Substitutions in a minibinder against UPF0145 protein MA03_03915

The surface that this minibinder covers on UPF0145 protein MA03_03915 consists mostly of β-strands, with contributions from a helix and nearby loops. It mixes hydrophobic side chains with threonines and several acidic residues. The 79-residue binder lays two helices across it. All structures and binding effects described here are computed from modelled interfaces rather than measured.

Target sequence: MSSDRQVIIVTTPGIPGYRVLRVLGLVTGISVRTRGALGRFAAELEAVVGGRGESYIGELRRAREEAVQDLVREALKLGANAVIGVDFETSEILEGFIVVTATGTAVLVEPEDKA

Starting binder sequence: SFEEFVNETFEIYFKSYESRVRAQFKEMVKKWKKENNTDSPELVKKQYEGLDKFLKIFRKRIFKKFLKNMEKLKKMMNQ

Predicted starting complex, target first:
């Protein structure tokens, strides 16, 4: 349990207090959703509150979480203990599908020694 | 060379991403057909054309990010 919980995820190019030993590759995590599921929640709540509701936002957050989990699995396959430069993109494909992608650079890092 | 390493590394991992997105997209098209009780080959064709367009745009965007990160790492590791 302890070893597989130690994938550090950052949006920055580096991790304070760590040095990069090796770049292992580009990793991605993916969640593809049908617009119908997301649109159904949004339309329901727009009729009630005049905007996107908690159910719609919850589904998008879940999609992002799924993408991060997928990213971590890809990083672990490469032997990484960190992913740097993590970024999220959400793309709509022809009003029928939404693709959520997490991207990053899988690296092996170690703590820096103090001088 | 650094450029050759970056290009070759990117190609391997983007090909993996493309394959995975296409596989998930295929499963979601099946789900979409069931949910909408439809069999519209013309709309499905347009959905796949949209995916192709997305992949072309995304490829360029993510390559720029990867190259930028690799350049920063090169500078950090050369010090």
């Amino acid at each position: 349990m302890s070893s597989d919980r130690q994938v550090i995820i950052v949006t920055t190019p580096g991790i304070p207090g760590y040095r990069v030993l090796r770049v292992l590759g580009l990793v991605t995590g993916i969640s593809v959703r049908t617009r119908g599921a997301l649109g159904r929640f949004a339309a329901e709540l727009e009729a009630v509150v005049g905007g996107r509701g908690e159910s719609y936002i919850g589904e998008l957050r879940r999609a992002r979480e799924e993408a991060v989990q997928d990213l971590v699995r890809e990083a672990l396959k490469l032997g990484a203990n960190a992913v740097i430069g993590v970024d999220f993109e959400t793309s709509e494909i022809l009003e029928g599908f939404i693709v959520v992608t997490a991207t990053g650079t899988a690296v092996l890092v170690e703590p820096e020694d103090k001088a | 060379s650094f450029e050759e390493f970056v290009n070759e590394t990117f190609e391997i991992y983007f090909k993996s991403y493309e394959s995975r997105v296409r596989a998930q997209f295929k499963e979601m098209v099946k789900k979409w057909k069931k949910e909408n009780n439809t069999d519209s080959p013309e709309l499905v064709k347009k959905q796949y054309e949209g995916l192709d367009k997305f992949l072309k745009i995304f490829r360029k965007r993510i390559f720029k990010k990867f190259l930028k990160n690799m350049e920063k790492l090169k500078k950090m590791m050369n010090q």

Each step modifies the current lead, initially the starting binder, and is compared with it. Substitutions always refer to the binder and are carried forward only where stated.

1. Q24M with M77L seems to diminish predicted affinity. In binder helix 1, Gln24 rests against target Ile30 and Val32 and hydrogen-bonds to the Val32 backbone. Methionine keeps the packing but has no amide to make that bond, and binder Arg20 also loses a hydrogen bond to target Thr28. Position 77, in helix 2, only grazes the target with either side chain. The lost polar contacts are a plausible cause, although the two substitutions are not separated.

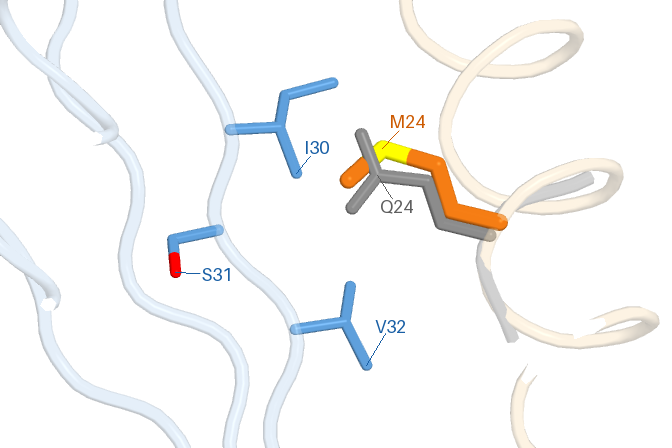
Q24M beside target Ile30, Ser31 and Val32, with the old side chain in gray, the new one in orange and target residues in blue. Throughout, dashed lines are the polar contacts of just the one model drawn; the text follows the consensus of the predictions, so the two can differ.

2. With L73M installed, the design is predicted to be an inferior binder. Leucine and methionine at this helix 2 position both meet the hydrophobic patch of target Val20, Val23 and Ile84. Branched leucine may fit it better, but the local contacts do not explain the difference. Elsewhere, binder Lys65 loses its salt bridge to target Glu89.

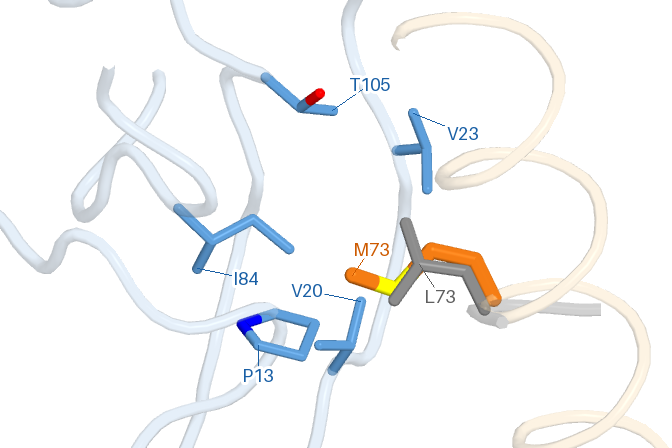
L73M among target Val20, Val23 and Ile84.

3. If we introduce K46H and I62T, modelled binding holds steady. Both lie in helix 2. His46 makes fuller contact with target Leu94 than lysine does, while the smaller Thr62 only brushes target Thr103, against which isoleucine packs. Binder Arg20 also gives up a hydrogen bond to target Thr28. The changes may offset one another, or each may matter little.

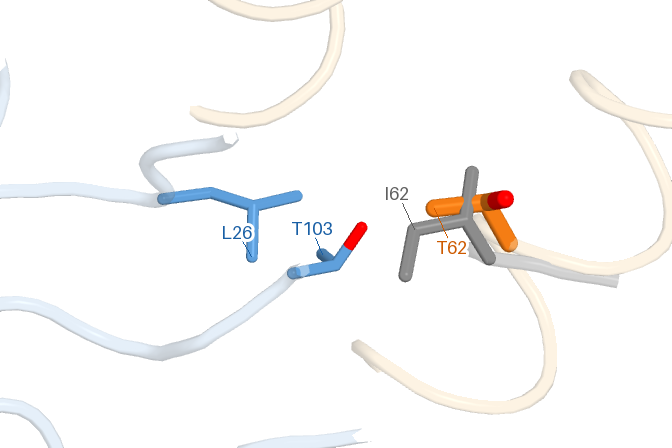
I62T next to target Leu26 and Thr103.

4. Variant R20M has lower predicted affinity than the current lead. Arg20, in helix 1, hydrogen-bonds to the backbone and side chain of target Thr28, lies against Ile30 and Glu74, and forms a salt bridge with Asp70. Methionine retains only the Ile30 contact. This polar, acidic part of the target probably calls for a positively charged hydrogen-bond donor.

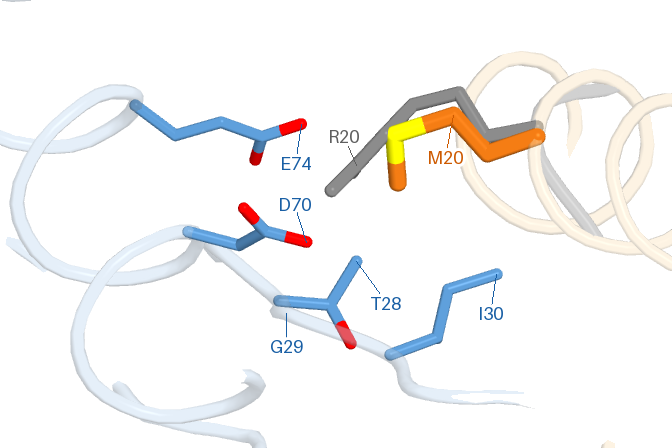
R20M with target Thr28, Ile30, Asp70 and Glu74.

5. R20L with L73H seems to diminish predicted affinity greatly. The binder cannot be placed on the target with confidence, so its new contacts are unknown. Leucine cannot reproduce the polar bonds of binder Arg20, and histidine brings a polar ring to a position that faces hydrophobic target residues. Either change, or both, could be responsible.

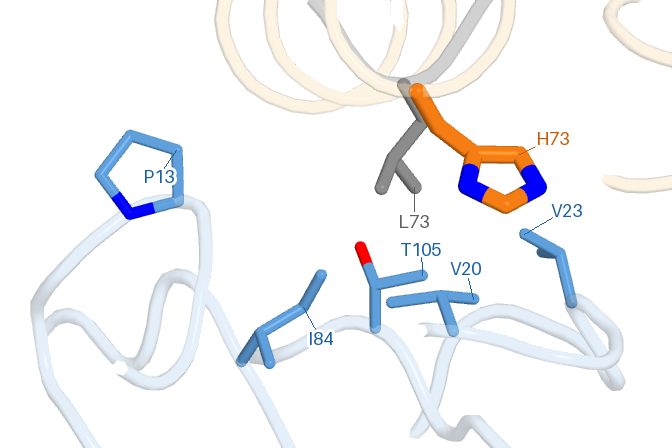
L73H with target Pro13, Val20, Val23 and Ile84.

6. With V21P installed, the design is expected to bind less well. Proline preserves the contact that valine makes with target Ile30, but binder Tyr17, one turn away in helix 1, loses its packing and hydrogen bond with target Thr101. New hydrogen bonds from binder Tyr13 and Gln24 do not make up the difference. Proline lacks a backbone NH and may distort the helix enough to displace Tyr17.

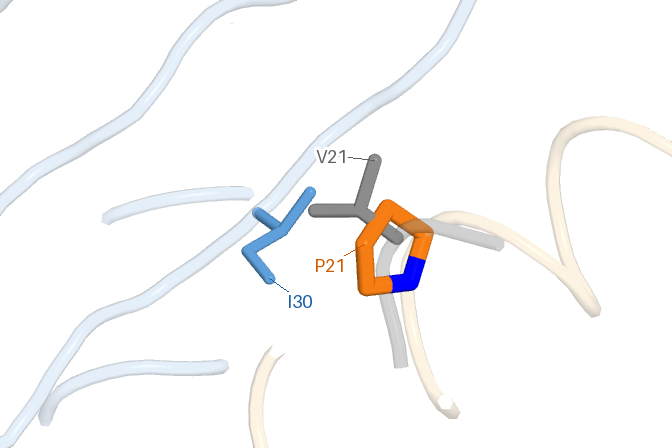
V21P beside target Ile30.

7. If we introduce F58M, predicted binding becomes much tighter. Like phenylalanine, methionine at this helix 2 position lies against target Glu89 and Thr101, and the only added contact is between binder Met28 and target Arg33. The contacts alone do not account for so large a gain. A slimmer, flexible side chain may let the helix settle more comfortably on the strands. This variant becomes the current lead.

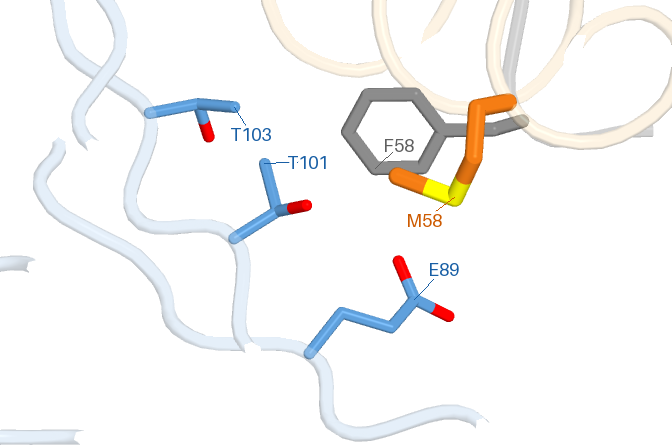
F58M with target Glu89, Thr101 and Thr103.

8. For variant N69H, computed affinity is far lower than for the current lead. Asn69, in helix 2, hydrogen-bonds to target Thr105 and the backbone of Gly85. Histidine keeps the first bond, loses the second, and presses against target Pro13, Ile84, Gly85 and Thr105. The rigid ring may crowd this site, in which case its extra contacts reflect a poor fit.

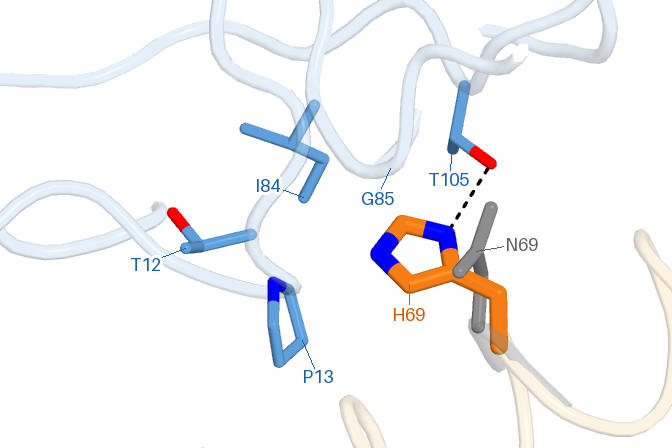
N69H among target Pro13, Ile84, Gly85 and Thr105.

9. Y13G with F66N seems to enhance predicted affinity. In helix 1, Tyr13 covers target Gly25, Leu26 and Leu78 and bonds to the Leu24 backbone, whereas glycine scarcely reaches the surface. In helix 2, Asn66 keeps the contact of phenylalanine with target Leu26. A few packing contacts disappear elsewhere, but target Glu74 gains a hydrogen bond from binder Ser16 and a salt bridge from binder Arg20, and binder Met70 reaches target Gly25. Removing two bulky rings may allow the helices to reseat, though neither substitution can be credited alone. Both join F58M in the current lead.

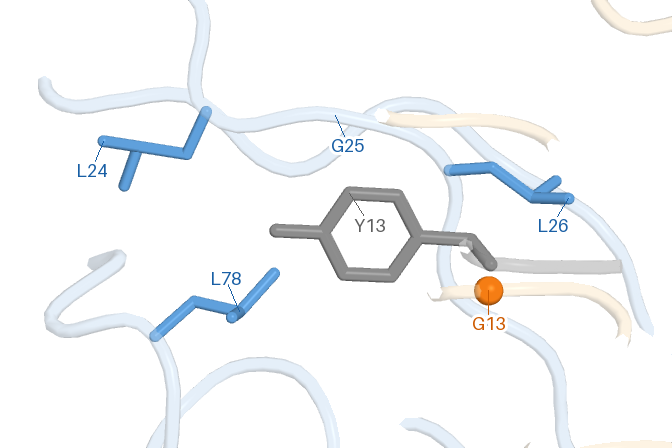
Y13G with target Leu24, Gly25, Leu26 and Leu78.

10. With Q47L installed, the design is predicted to be an equivalent binder. Gln47, in helix 2, touches target Phe97, and leucine reaches Leu94 as well. However, binder Val29 and Trp32 lose contact with target Phe97, so the added hydrophobic packing may simply replace packing from helix 1.

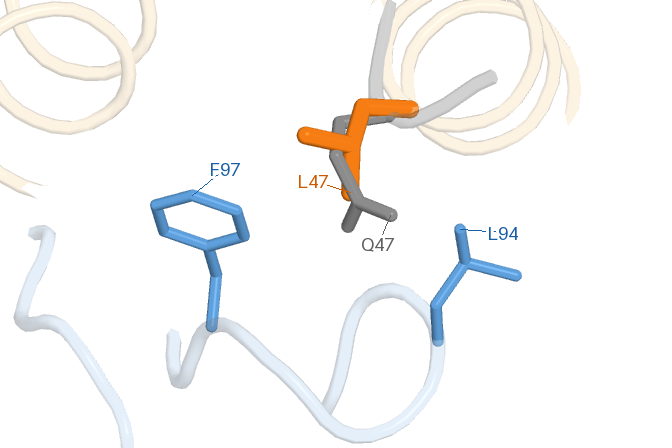
Q47L beside target Leu94 and Phe97.

11. If we introduce E35P and I62L, modelled binding loosens. Glu35, in helix 1, hydrogen-bonds to target Thr34, while proline makes no lasting contact and may disturb the helix. Binder Ile62 sits against target Leu26 and Thr103, whereas leucine only skims Thr28 and Thr103. Since threonine at position 62 is tolerated in step 3, proline is the likelier cause, but it is not tested alone.

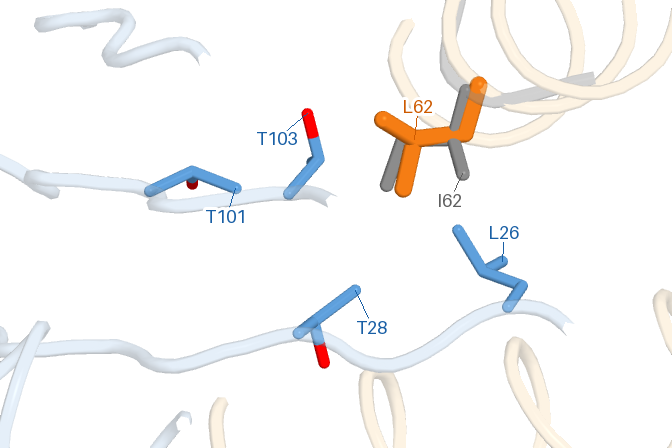
I62L with target Leu26, Thr28 and Thr103.

12. Variant K31V is similar to the current lead in predicted affinity. Lysine and valine at this helix 1 position both lean on target Thr34, and no other contact changes. The contact appears to need only some hydrocarbon surface, with little contribution from the charge.

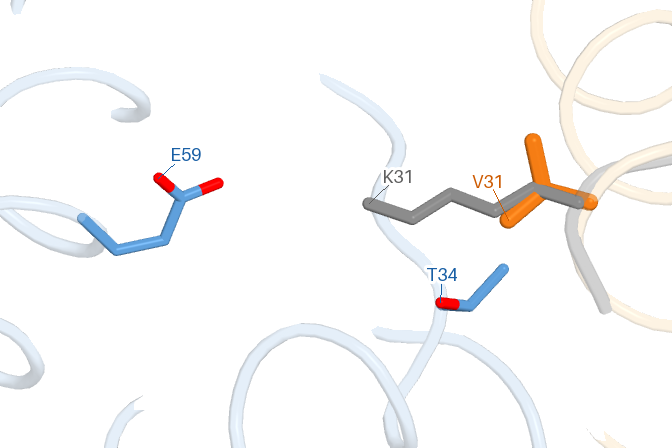
K31V with target Thr34 and Glu59.

13. M28L with W32S seems to leave predicted affinity intact. In helix 1, Leu28 keeps the contacts of methionine with target Val32, Arg33, Thr34 and Phe97. Ser32 gives up those of tryptophan with target Gly96 and Phe97, and binder Val29, Lys31 and Glu35 lose contacts too. This end of the helix may contribute little, unless leucine compensates for the losses.

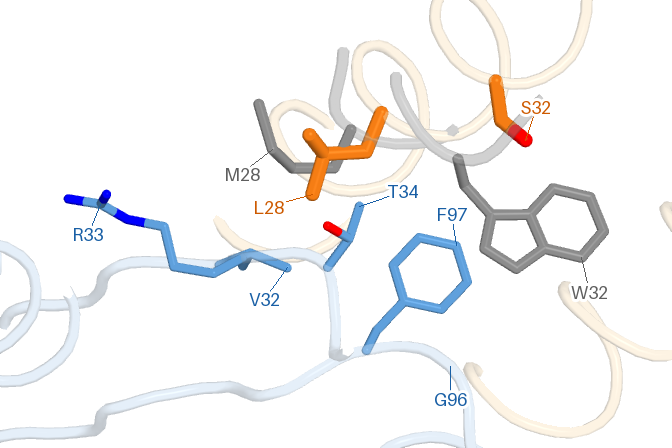
M28L and W32S with target Val32, Arg33, Thr34, Gly96 and Phe97.

14. With K31R and N69D installed, the design is expected to bind about equally well. Arg31 maintains the contact with target Thr34. Asp69 loses the bond to the target Gly85 backbone, consistent with a carboxylate being unable to donate a hydrogen bond. Binder Lys65 trades its salt bridges with target Asp87 and Glu89 for hydrogen bonds to Gly85 and Thr103, which may cushion the loss.

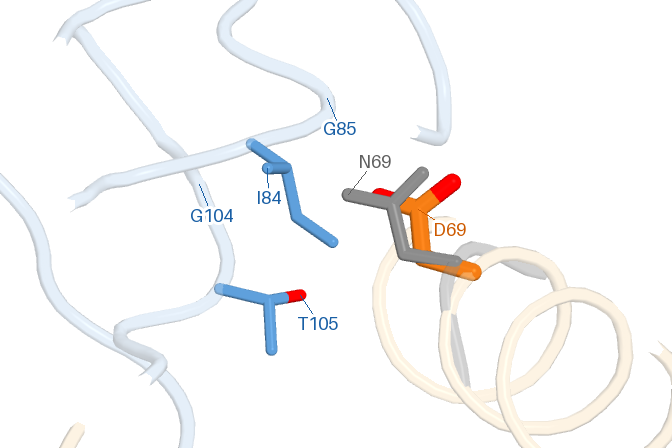
N69D near target Ile84, Gly85 and Thr105.

15. If we introduce I62M and M76I, predicted binding stays about the same. In helix 2, Met62 keeps target Thr103 as a partner and exchanges Leu26 for Thr28, while Ile76 meets target Pro13 as methionine does. Binder Asn66 and Asn69 each lose a contact. Neither substituted position appears to demand one exact shape.

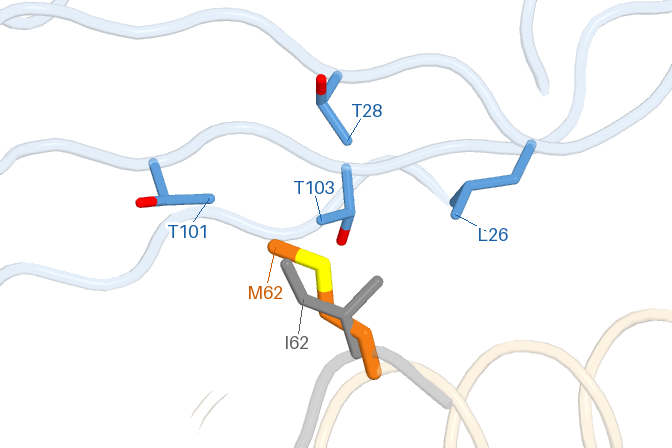
I62M with target Leu26, Thr28 and Thr103.

16. The variant carrying R20K and N69Q has a computed affinity close to that of the current lead. Lys20 reproduces the hydrogen bonds of arginine to target Thr28 and its salt bridges to Asp70 and Glu74. Set beside step 4, this supports a need for charge and hydrogen bonding there. Binder Gln69 bonds to the backbone of target Pro13 in place of Gly85, perhaps adapting where histidine cannot.

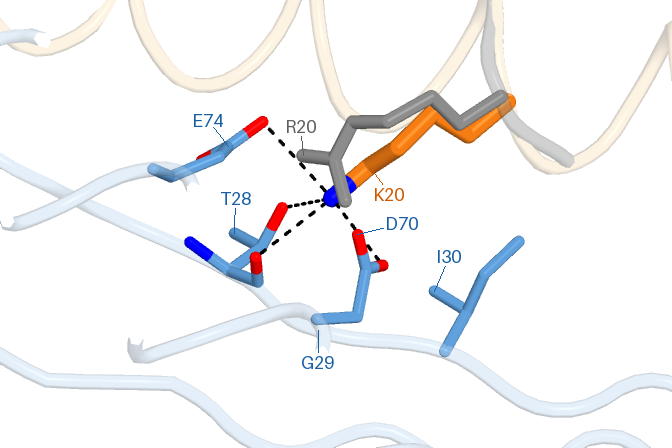
R20K with target Thr28, Ile30, Asp70 and Glu74.

17. K65R seems to preserve predicted affinity. From helix 2, either side chain forms salt bridges with target Asp87 and Glu89. Arginine adds packing against Asp87 and a hydrogen bond to target Thr103, while binder Lys72 loses touch with target Pro13. The acidic pair appears equally well served by either basic residue.

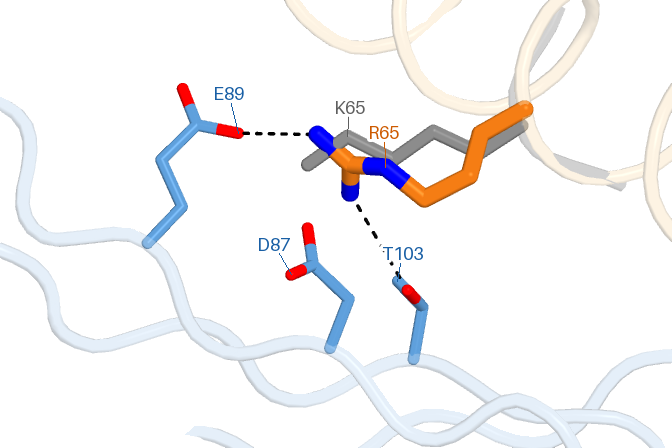
K65R with target Asp87, Glu89 and Thr103.

18. With Y17S and E35V installed, the design is predicted to be a far inferior binder. Tyr17, in helix 1, spans target Thr28, Ile30 and Thr101 and hydrogen-bonds to the last. Serine no longer reaches Thr101, and binder Arg20 and Gln24 come away from target Ile30. Val35 loses the bond to target Thr34, but that bond also disappears in step 13 without net cost. This points toward the tyrosine, without isolating it.

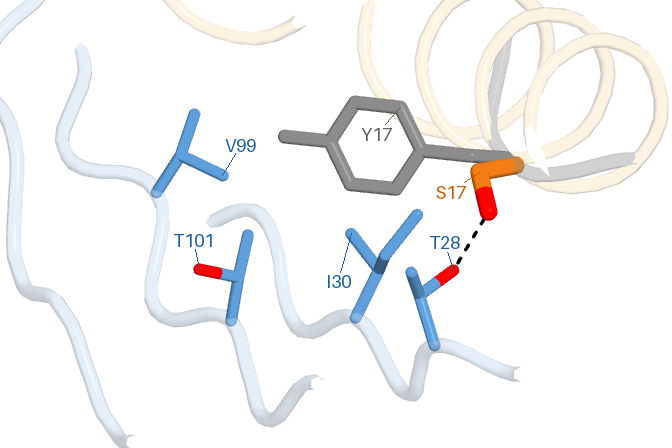
Y17S with target Thr28, Ile30, Val99 and Thr101.

19. If we introduce M28K, modelled binding remains level. Lysine keeps the contacts of methionine with target Val32 and Phe97, drops those with Arg33 and Thr34, and adds a hydrogen bond to the Val32 backbone. Its long aliphatic stem probably stands in for methionine or leucine at this helix 1 position.

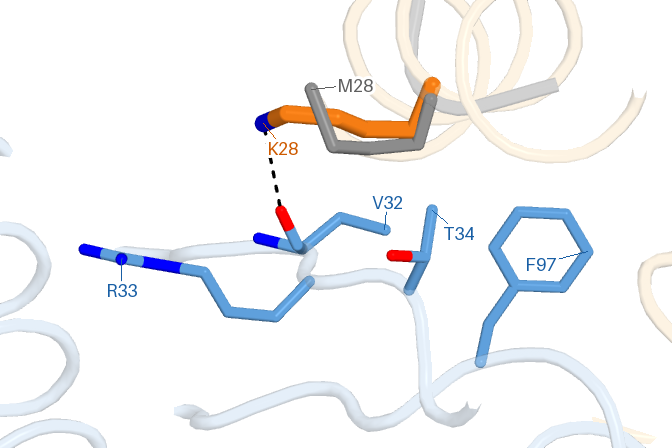
M28K with target Val32, Arg33, Thr34 and Phe97.

The best-ranked design is the lead from step 9, which carries Y13G, F58M and F66N. It is predicted to bind far better than the starting design, and its interface is modelled with confidence.

Final binder sequence: SFEEFVNETFEIGFKSYESRVRAQFKEMVKKWKKENNTDSPELVKKQYEGLDKFLKIMRKRIFKKNLKNMEKLKKMMNQ

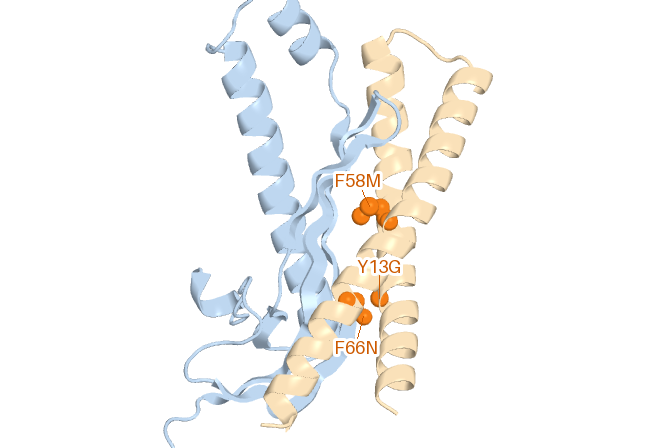
The final complex, with the target in pale blue, the binder in pale orange and the side chains that differ from the start as orange spheres.

The predictions favor a helix 1 anchored by tyrosine at position 17, reaching target Thr101, and by arginine or lysine at position 20, engaging target Thr28, Asp70 and Glu74. Binder Val21 and Gln24 continue the interface over target Ile30 and Val32, where the glutamine amide probably matters. In helix 2, they strongly favor methionine over phenylalanine at position 58, and prefer leucine at position 73 against target Val23 and Ile84. Either lysine or arginine suits binder position 65, opposite target Asp87 and Glu89. At binder positions 13 and 66, glycine and asparagine together are preferred to the aromatic pair.

Binder positions 28, 31, 32, 46, 47, 62 and 76 each accept some change without predicted gain, and position 69 accommodates asparagine, aspartate or glutamine in the combinations tested. The changes to avoid are histidine at 69, a nonpolar residue at 20, proline within helix 1 and, probably, a short side chain at 17. Overall, the predictions favor side chains that fit the strands without excess bulk and preserve the polar anchors of helix 1.